How can an antibody grip a surface where charged side chains, exposed loop backbone and hydrophobic patches lie side by side? Each polar group it buries needs a partner to replace water, while the nonpolar patches need a close fit. Here that surface belongs to coiled-coil domain-containing protein 94 from Nosema, and the binder is an antibody Fv.

Target: MQSKGRKKSSYAPHSVRFATPFTIKCTKCGEYIVKNKRHNALKEVAVGEAFHDVQSFRFYIKCVNCKITMSIKTKPEWGEYVTEIGCVRVDKAQSEILESKESARDSLIEYEKELEALKKDVYSIMDSENYL

Starting design: VH: EVKLHQSGAELVNPGASVKISCKAPGYSSNRNFFEWVKQRPGHGLEWIGEILTYYGQANYNEKFKDKATFTADTSSNTAYMQLSSLTSDDSAVYYCAKPPFDYWGQGTTVTVSS VL: DIELTQSPSSMYASLGERVTITCKASQDIKQNVNWFQQKPGKSPKTLIYHAEELEDGVPSRFSGSGSGQDYSLIISSLEFEDMGIYYCLQNGVITVTFGGGTKLELK

The two are predicted to dock like this:
Amino acid sequence: MQSKGRKKSSYAPHSVRFATPFTIKCTKCGEYIVKNKRHNALKEVAVGEAFHDVQSFRFYIKCVNCKITMSIKTKPEWGEYVTEIGCVRVDKAQSEILESKESARDSLIEYEKELEALKKDVYSIMDSENYL
Amino acid sequence: EVKLHQSGAELVNPGASVKISCKAPGYSSNRNFFEWVKQRPGHGLEWIGEILTYYGQANYNEKFKDKATFTADTSSNTAYMQLSSLTSDDSAVYYCAKPPFDYWGQGTTVTVSS
Amino acid sequence: DIELTQSPSSMYASLGERVTITCKASQDIKQNVNWFQQKPGKSPKTLIYHAEELEDGVPSRFSGSGSGQDYSLIISSLEFEDMGIYYCLQNGVITVTFGGGTKLELK
């Protein structure tokens, strides 16, 4: 990041891909969004929250279940992220459990996709032989 | 209209266990989360904890960690709470709810005799 | 644990009165406050979520306000059906806490 004390015109939000820096829980529906999952987000400058000319940035993501807007903000004085609206941070121990279970489910889903693709290939071969 | 249906009233002996069910029929499977709440007359509402059925993870209020055990059957969209080693202090109405406490069950009265 | 201090613990009010119930948290809970109404023999009913958001089907005479540690539930013009016990709840951290409740009775 750069913008050291220079004045600029208004900062418009823009789309980015955002990996959640920690596990969060939606405060409306209770859905969990596990650390490091990527989301489409709107990024903006958190105006008036700079620290010694280092800007604070805000990221808006939508809950995957209930679609409320949640926000996560940078805290430049510590180089950290903090939750703002619509979500709360999950403690590290619980986050690691959820991350492990999410990773295992992702692996199972990929295995099932590979199996279904193999089944499709077999059917495609069988259909070609029948048309002959 | 969301309806959470809880199992019926229980009359149990001290030292016994009871298991309360909570079913959310006709509800989106993407909302895999149940809250459990205790209410005694004159004691208000107490959060017992929650079960995250998607992850198979339970979070307990420390006060209830040795009292309550949460399980779930995702195929039937049903959550369960078992209360163990019952004493008269466990006599209460127990509610299940969906976050952020928008949808509540009708309550299950547990009465510990003597 | 976050403590919620609800005030008053009970009150009497007349039909048509403006009623205010307060909820003070022991730390900043970032508007993660819900308000519930419970009538005798019934399960609680959500009125307000995220401090100020009115739940669907709740009459517009109910409103919520506040930020930081200080939150309020307001009934602009009390109706007979509004009698009961009101609770605040915080879910600004993983461990959920309820306020002690406010019993609202007809004067």
């Amino acid at each position: 990041m750069q913008s050291k004390g220079r004045k600029k015109s208004s900062y418009a939000p823009h789309s980015v891909r955002f990996a959640t820096p920690f596990t969060i829980k939606c405060t409306k529906c209770g859905e969990y969004i596990v650390k490091n999952k990527r989301h489409n987000a709107l990024k903006e400058v958190a105006v008036g929250e700079a620290f010694h000319d280092v800007q604070s940035f805000r990221f808006y993501i939508k809950c995957v279940n209930c679609k409320i807007t949640m926000s996560i903000k940078t805290k430049p004085e510590w180089g950290e992220y903090v939750t703002e609206i619509g979500c709360v941070r999950v403690d590290k121990a619980q986050s690691e459990i959820l991350e492990s279970k999410e990773s295992a489910r992702d692996s199972l889903i990929e295995y099932e996709k590979e199996l279904e693709a193999l089944k499709k290939d077999v059917y495609s071969i069988m259909d070609s032989e029948n048309y002959l | 209209e969301v309806k959470l249906h809880q199992s019926g009233a229980e009359l149990v002996n001290p030292g016994a266990s009871v298991k309360i069910s909570c079913k959310a029929p006709g509800y989106s499977s993407n909302r895999n989360f149940f809250e459990w709440v205790k209410q005694r007359p004159g004691h208000g509402l107490e959060w017992i904890g929650e079960i995250l059925t998607y992850y198979g993870q339970a979070n307990y209020n420390e006060k209830f960690k040795d009292k309550a055990t949460f399980t779930a059957d995702t195929s039937s969209n049903t959550a369960y709470m078992q209360l163990s080693s019952l004493t008269s202090d466990d006599s209460a109405v127990y509610y299940c709810a969906k976050p952020p406490f928008d949808y509540w069950g009708q309550g299950t009265t547990v009465t510990v005799s003597s | 644990d976050i403590e919620l201090t609800q005030s008053p613990s009970s009150m009497y009010a007349s039909l048509g009165e403006r009623v205010t119930i307060t909820c003070k948290a022991s730390q900043d809970i970032k508007q993660n406050v819900n308000w519930f109404q419970q009538k005798p023999g019934k399960s609680p009913k959500t009125l307000i979520y995220h401090a100020e958001e009115l739940e669907d089907g709740v009459p517009s005479r109910f409103s919520g306000s506040g930020s930081g540690q200080d939150y309020s539930l307001i009934i602009s013009s009390l109706e007979f059906e509004d009698m009961g016990i009101y609770y605040c709840l915080q879910n600004g951290v993983i461990t959920v806490t309820f306020g002690g409740g406010t019993k609202l009775e007809l004067k």

All structures and binding effects here come from computation, not experiment. Numbering is sequential along each chain. Binder residues are marked VH or VL, and unmarked residues are the target's. Each design is built on, and compared with, the best so far, called the baseline.

The first design is VH E35R+E50V+L52A with VL I94L. VH Glu50 forms a salt bridge with target Lys25 and hydrogen-bonds to Tyr32, which VH Leu52 also touches. VL Ile94 rests against Lys25 and Val90, while VH Glu35 has no stable partner. The predicted effect on binding is unfavorable. The variant cannot be placed reliably on the target, so losing the salt bridge is only a plausible cause.

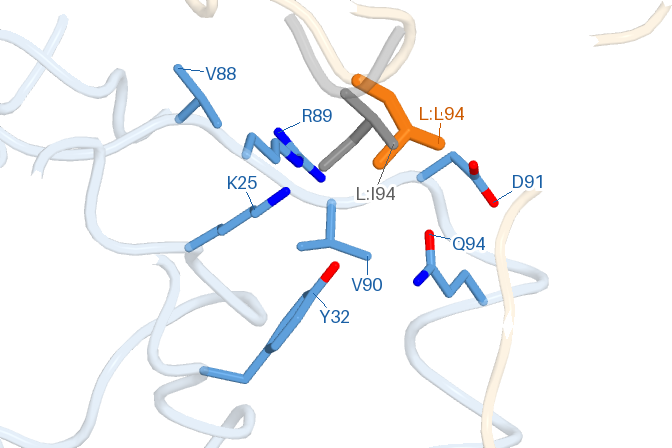
VL I94L overlaid on the baseline pose near target Lys25 and Val90, with the old side chain gray, the new one orange and target residues blue. Here and below, any dashes link polar atoms that lie close in one sampled model; the text counts only contacts that most of the models share.

VH E50V+N59H replaces the same glutamate along with VH Asn59, which hydrogen-bonds to target Tyr32 and Gln94. With these edits, the Fv becomes a weaker predicted binder. Its position is uncertain, but valine can neither balance a lysine's charge nor hydrogen-bond through its side chain, which may contribute.

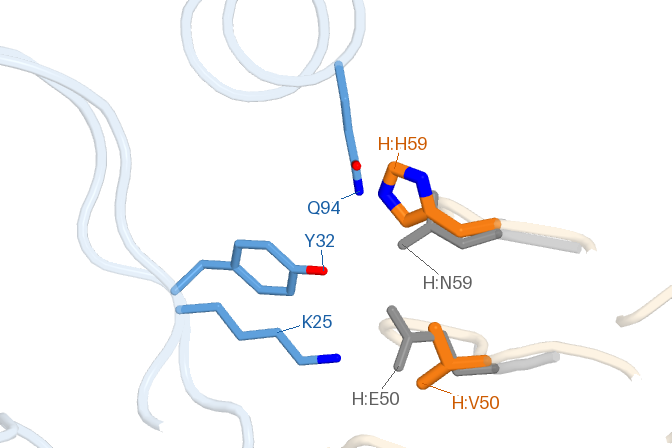
VH E50V+N59H overlaid on the baseline pose near target Lys25, Tyr32 and Gln94.

Next comes VH E50Y+Y55E with VL K30S+I94W. Besides changing both neighbors of target Lys25, it replaces VH Tyr55, which lies against Val34, Leu98 and Lys101, and VL Lys30, which grazes Thr83 and Glu84. Applied to the baseline, the set disfavors modelled binding. No dependable structure emerges, though a carboxylate beside Leu98 or crowding around Lys25 could be costly.

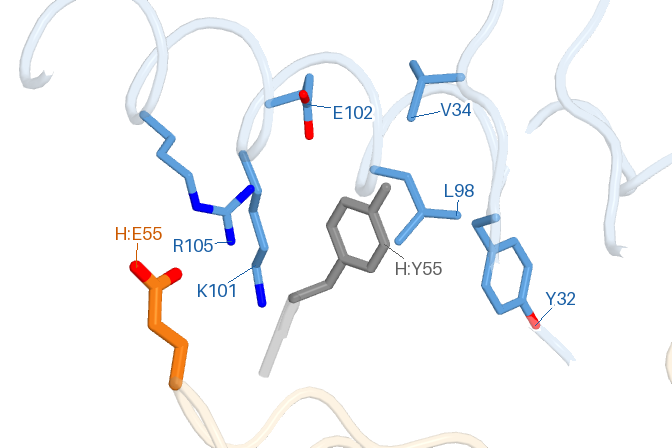
VH Y55E overlaid on the baseline pose near target Val34, Leu98 and Lys101.

VH R31L+P99L with VL Y49N+V93L alters VH Pro99 and VL Tyr49, which sit against target Cys29 and Lys28, respectively. VH Arg31 only brushes Asn65, and VL Val93 brushes Val88. The edits produce a predicted loss in binding. Without a trustworthy pose, the cause stays open.

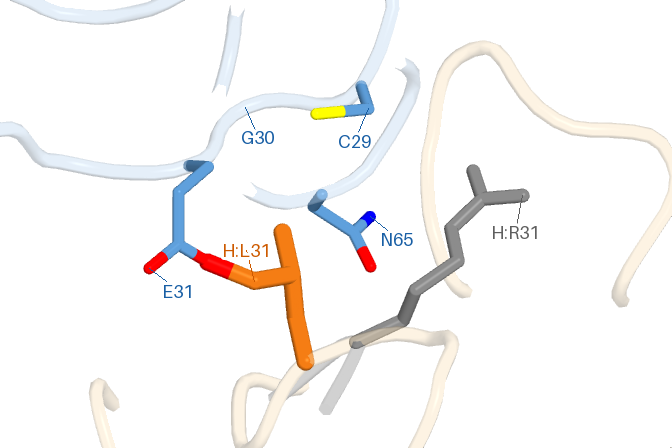
VH R31L near target Glu31 and Asn65.

VH E50M with VL I94D changes the salt-bridge partner of target Lys25 and the isoleucine against Lys25 and Val90. The computed effect on binding is unfavorable, and the new contacts are unresolved. Valine, tyrosine and methionine at VH position 50 all accompany losses, suggesting that its carboxylate matters, although no design changes it alone.

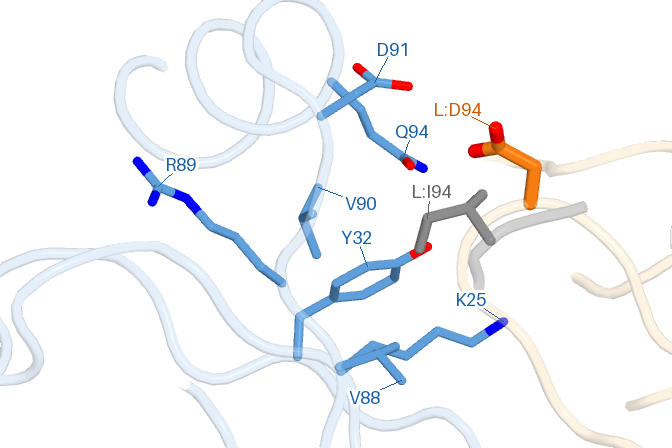
VL I94D near target Lys25, Val90 and Asp91.

VH Y55W with VL Y49Q+N91D+G92R replaces the tyrosines facing target Leu98 and Lys28. It also changes VL Asn91, which hydrogen-bonds to the Thr27 backbone, and VL Gly92, which skims Val88. The Fv is now expected to bind more weakly. Its placement is too uncertain to explain why.

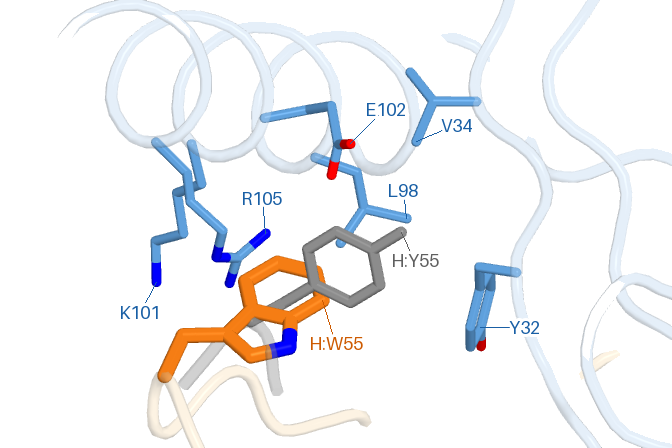
VH Y55W overlaid on the baseline pose near target Leu98, Lys101 and Glu102.

VH Y55L+P99T exchanges the tyrosine against the target helix and the proline against Cys29. On the baseline, the pair is predicted to disfavor binding. No clear pose results, but with glutamate, tryptophan and leucine all in losing designs, tyrosine's particular shape and hydroxyl may suit VH position 55. The starting design remains the baseline.

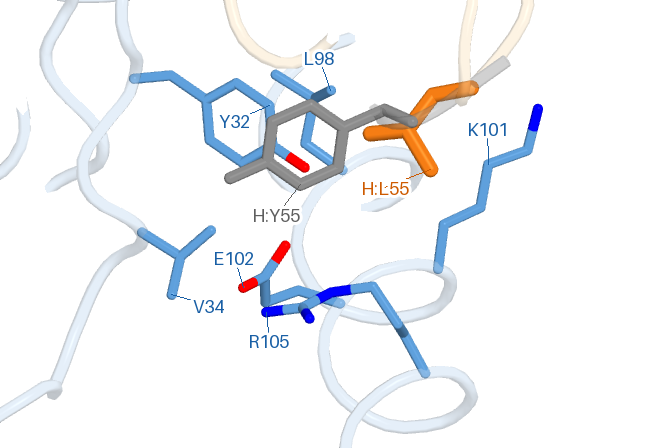
VH Y55L near target Val34, Leu98 and Lys101.

Consider VH R31K+F33I with VL K30Y+N32I. VH Phe33 covers target Gly30, and VL Asn32 hydrogen-bonds to Thr27, while VH Arg31 and VL Lys30 make only glancing contacts. Together the edits produce a predicted gain in binding and become the baseline. VH Ile33 now meets Glu31, and VL Ile32 touches Thr27 without the hydrogen bond. Neither VH Lys31 nor VL Tyr30 finds a steady partner. Elsewhere, VH Gln57 gains contact with Ile97 and Lys101, and VL Ile94 leaves Val90. A closer fit along the helix may help, but no single edit can be credited.

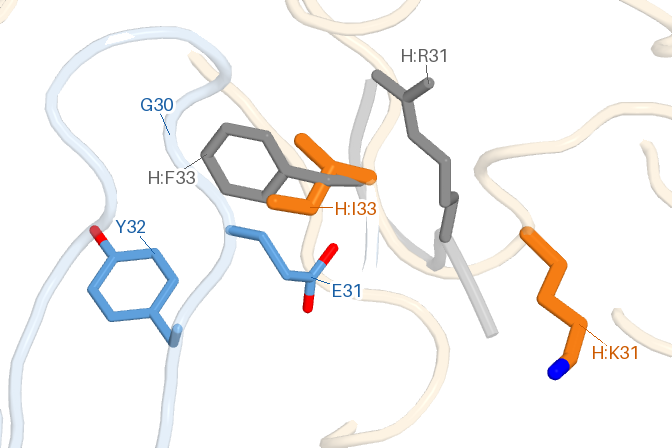
VH R31K+F33I near target Gly30, Glu31 and Tyr32, with the old binder overlaid on the new pose.

VH I33K+N59V with VL N34E+G92V replaces the isoleucine on target Glu31, the asparagine bonded to Tyr32 and Gln94, and VL residues that graze Lys28 and Val88. The modelled effect on binding is unfavorable. The geometry is unresolved, although adding charges while removing hydrogen bonds could leave polar groups unsatisfied.

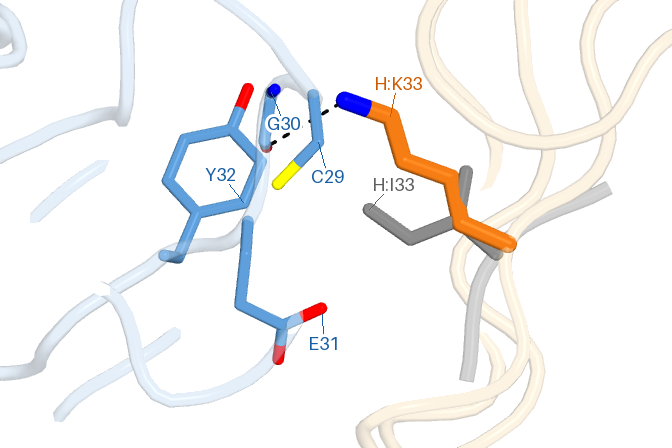
VH I33K near target Gly30, Glu31 and Tyr32.

VH P99G+P100M removes adjacent CDR-H3 prolines, the first touching target Cys29 and the second Lys28 and Cys29. Once these edits are in, the Fv becomes a tighter predicted binder, and both carry forward. VH Met100 lies against Cys29 and makes a backbone-to-backbone hydrogen bond with it, while VH Gly99 hardly touches the loop. Proline has no backbone NH and restricts the chain, so the pair may free CDR-H3 to meet the target's backbone. The gain comes despite VH Tyr55 leaving Val34 and VL Glu55 losing a salt bridge to Lys28.

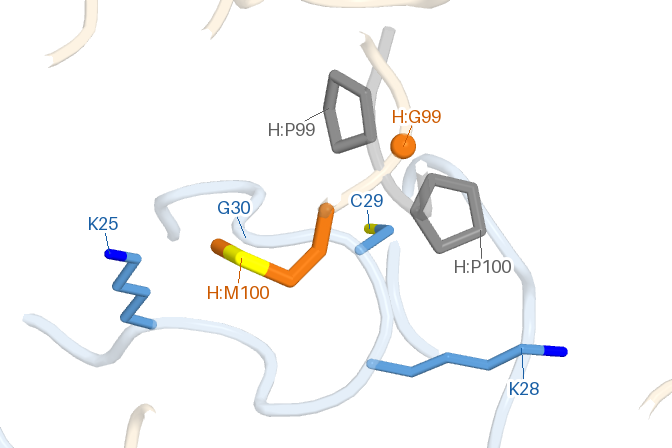
VH P99G+P100M near target Lys28, Cys29 and Gly30.

The next design is VH I33S+Q57I with VL I32N+V96Y. VH Ile33 touches target Glu31 and Tyr32, VH Gln57 lies along Ile97, Leu98 and Lys101, VL Ile32 touches Thr27, and VL Val96 has no lasting contact. Applied to the baseline, the set strongly favors predicted binding, and all of it is kept.

The pose shifts. VH Ser33 hydrogen-bonds to target Tyr32 and VL Tyr96 to Lys25, while VH Ile57 settles against Gln94, Ile97 and Leu98. The restored VL Asn32 bonds to Thr27 and the backbone of Glu84 and Gly86. VH Ser29 gains a bond to Glu31, and VH Lys31 pairs backbones with Tyr32, though its charge sits near Arg105. VH Tyr54 and VH Asn59 lose their hydrogen bonds. Matching polar groups to the strands and a hydrophobic group to the helix probably outweighs these costs, but the edits' shares cannot be separated.

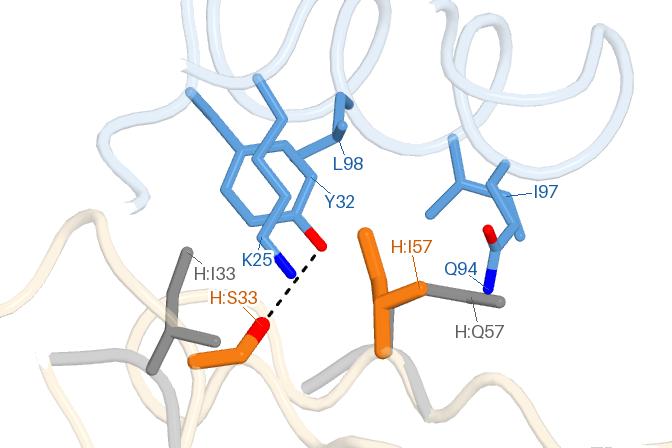
VH I33S+Q57I near target Tyr32, Gln94, Ile97 and Leu98, with the old binder overlaid on the new pose.

VH K31N+M100P changes the lysine against target Glu31 and Tyr32 and the methionine that now spans Lys25 and Thr27 through Gly30. It produces a large loss in computed binding. VH Pro100 keeps only Cys29, which VH Asn31 merely brushes. VH Ser29 loses Glu31, and VH Asn32 loses Cys29 and Gly30. Both CDRs seem to loosen their hold, which removing the charge near Arg105 does not repay.

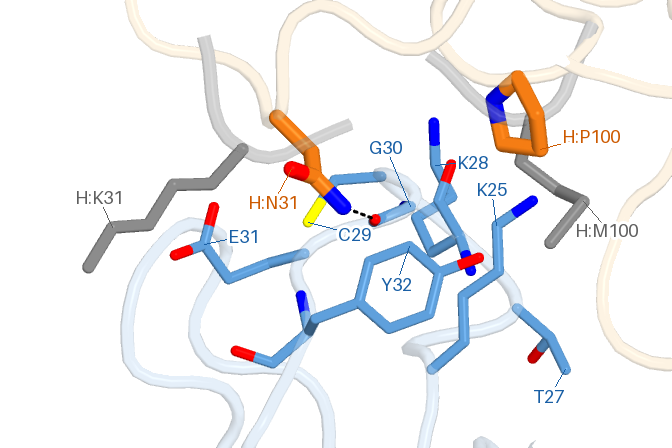
VH K31N+M100P near target Lys25 and Thr27 through Tyr32.

VH K31Y+I57N with VL Q31Y+N91H replaces that lysine, the isoleucine on the helix, VL Gln31 on target Ile85, and VL Asn91, bonded to the Thr27 backbone. The predicted effect is strongly unfavorable. New hydrogen bonds join VH Tyr31 to Arg105, VH Asn57 to Gln94 and VL Tyr30 to Glu84, and VL Tyr31 stays on Ile85. However, the backbone bonds to Tyr32 and Thr27 disappear, VH Asn57 misses Leu98, and VL Asn32 loses Thr27, Ile85 and Gly86. The new side-chain bonds apparently cannot replace that backbone recognition and packing.

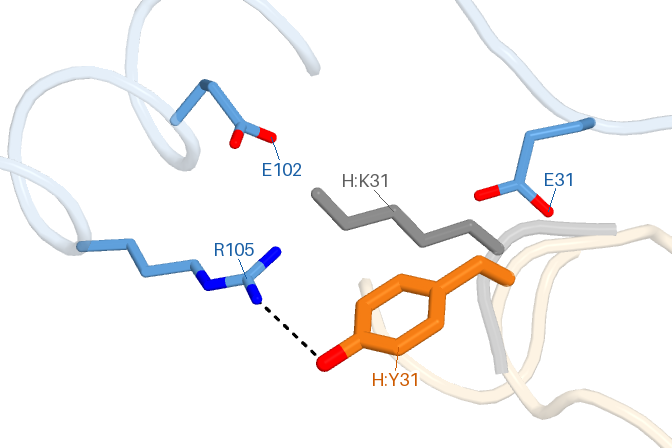
VH K31Y near target Glu31, Glu102 and Arg105.

VH S33G+L52D with VL N32Y+I94L alters VH partners of target Tyr32, the asparagine linking Thr27 with Glu84 and Gly86, and the isoleucine now on Val88. The Fv becomes a far weaker binder in the prediction. No pose is reliable, but glycine lacks serine's hydroxyl, aspartate suits an aromatic face poorly, and tyrosine probably cannot reproduce the amide's bonds.

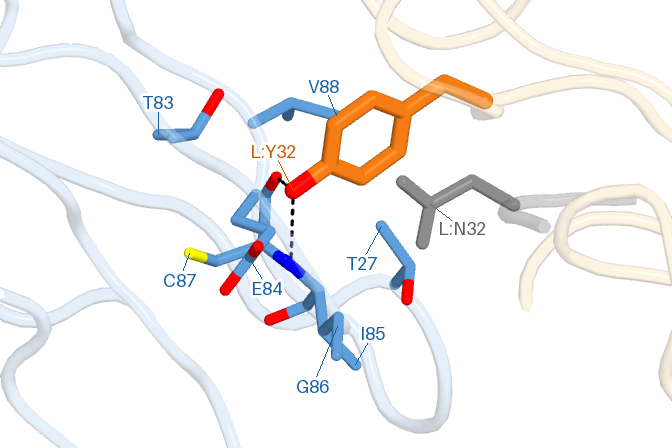
VL N32Y near target Thr27, Glu84, Ile85 and Gly86.

VH S29F+M100P with VL I94L+Y96P replaces hydrogen-bond partners of target Glu31 and Lys25, the loop-spanning methionine and the isoleucine on Val88. On the baseline, this strongly disfavors modelled binding. The new contacts cannot be established, though a return to proline at VH position 100 again accompanies a large loss.

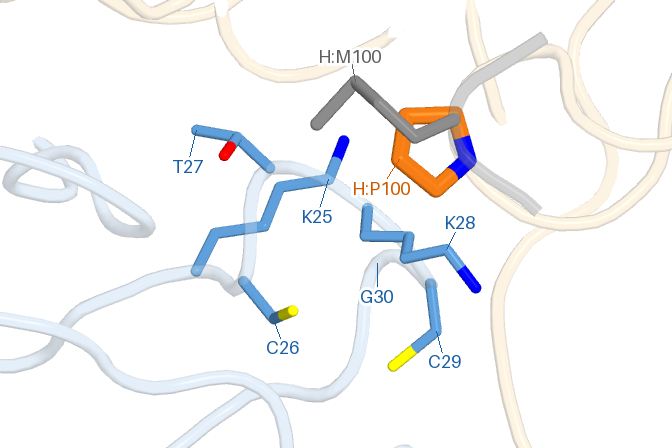
VH M100P near target Lys25 through Gly30.

VH G99L with VL Y49L+G92H+Y96N changes glycines that skim the target's Lys28 loop and Val88, along with the tyrosines on Lys28 and Lys25. The edits produce a large predicted loss in binding. VH Leu99 reaches Cys29, but VL Leu49 and VL His92 make only faint contact, and VL Asn96 has no steady partner. VH Ser33 also loses its bond to Tyr32, and VH Asp102 its salt bridge to Lys28. The shorter replacements for tyrosine probably fall short of the lysines, and the added bulk in CDR-H3 may disturb its neighbors.

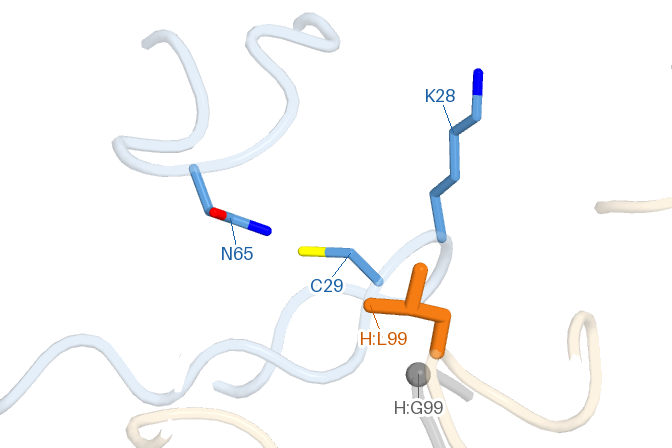
VH G99L near target Lys28, Cys29 and Asn65.

The best design overall is therefore the eleventh, predicted to bind far better than the start, with a confidently modelled interface. It carries VH R31K+F33S+Q57I+P99G+P100M and VL K30Y+V96Y.

Final design: VH: EVKLHQSGAELVNPGASVKISCKAPGYSSNKNSFEWVKQRPGHGLEWIGEILTYYGIANYNEKFKDKATFTADTSSNTAYMQLSSLTSDDSAVYYCAKGMFDYWGQGTTVTVSS VL: DIELTQSPSSMYASLGERVTITCKASQDIYQNVNWFQQKPGKSPKTLIYHAEELEDGVPSRFSGSGSGQDYSLIISSLEFEDMGIYYCLQNGVITYTFGGGTKLELK

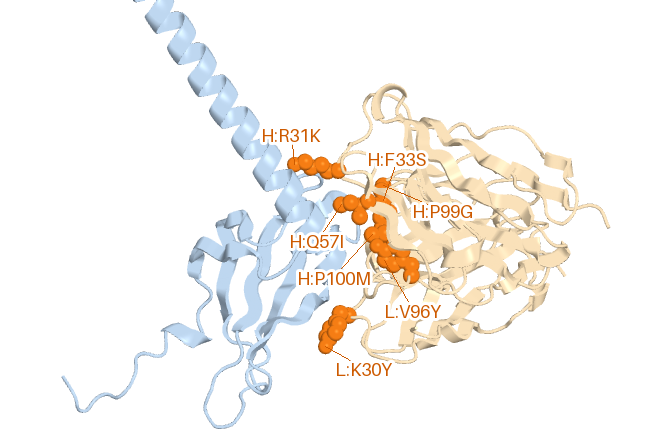
The whole final complex, with the target pale blue, the binder pale orange and side chains that differ from the start as orange spheres.

Because the edits come in groups, preferences at single positions remain inferences. The predictions favor acids and tyrosines around the target's lysines: VH Glu35, VH Glu50 and VL Tyr96 at Lys25, and VH Asp102, VL Glu55 and VL Tyr49 at Lys28. They favor flexible VH Gly99 and VH Met100 over the Cys29 loop, and compact amides at VL Asn32 and VL Asn91 for Thr27 and nearby backbone. Around target Glu31 and Tyr32, they favor the small hydroxyls of VH Ser29 and VH Ser33, backbone pairing from VH Lys31 and nonpolar cover from VH Leu52. On the helix, they prefer aromatic VH Tyr55 and hydrophobic VH Ile57. They disfavor combinations that remove the VH Glu50 carboxylate, restore proline at VH position 100, strip hydrophobic cover from Leu98, or trade backbone-binding asparagines for bulky rings.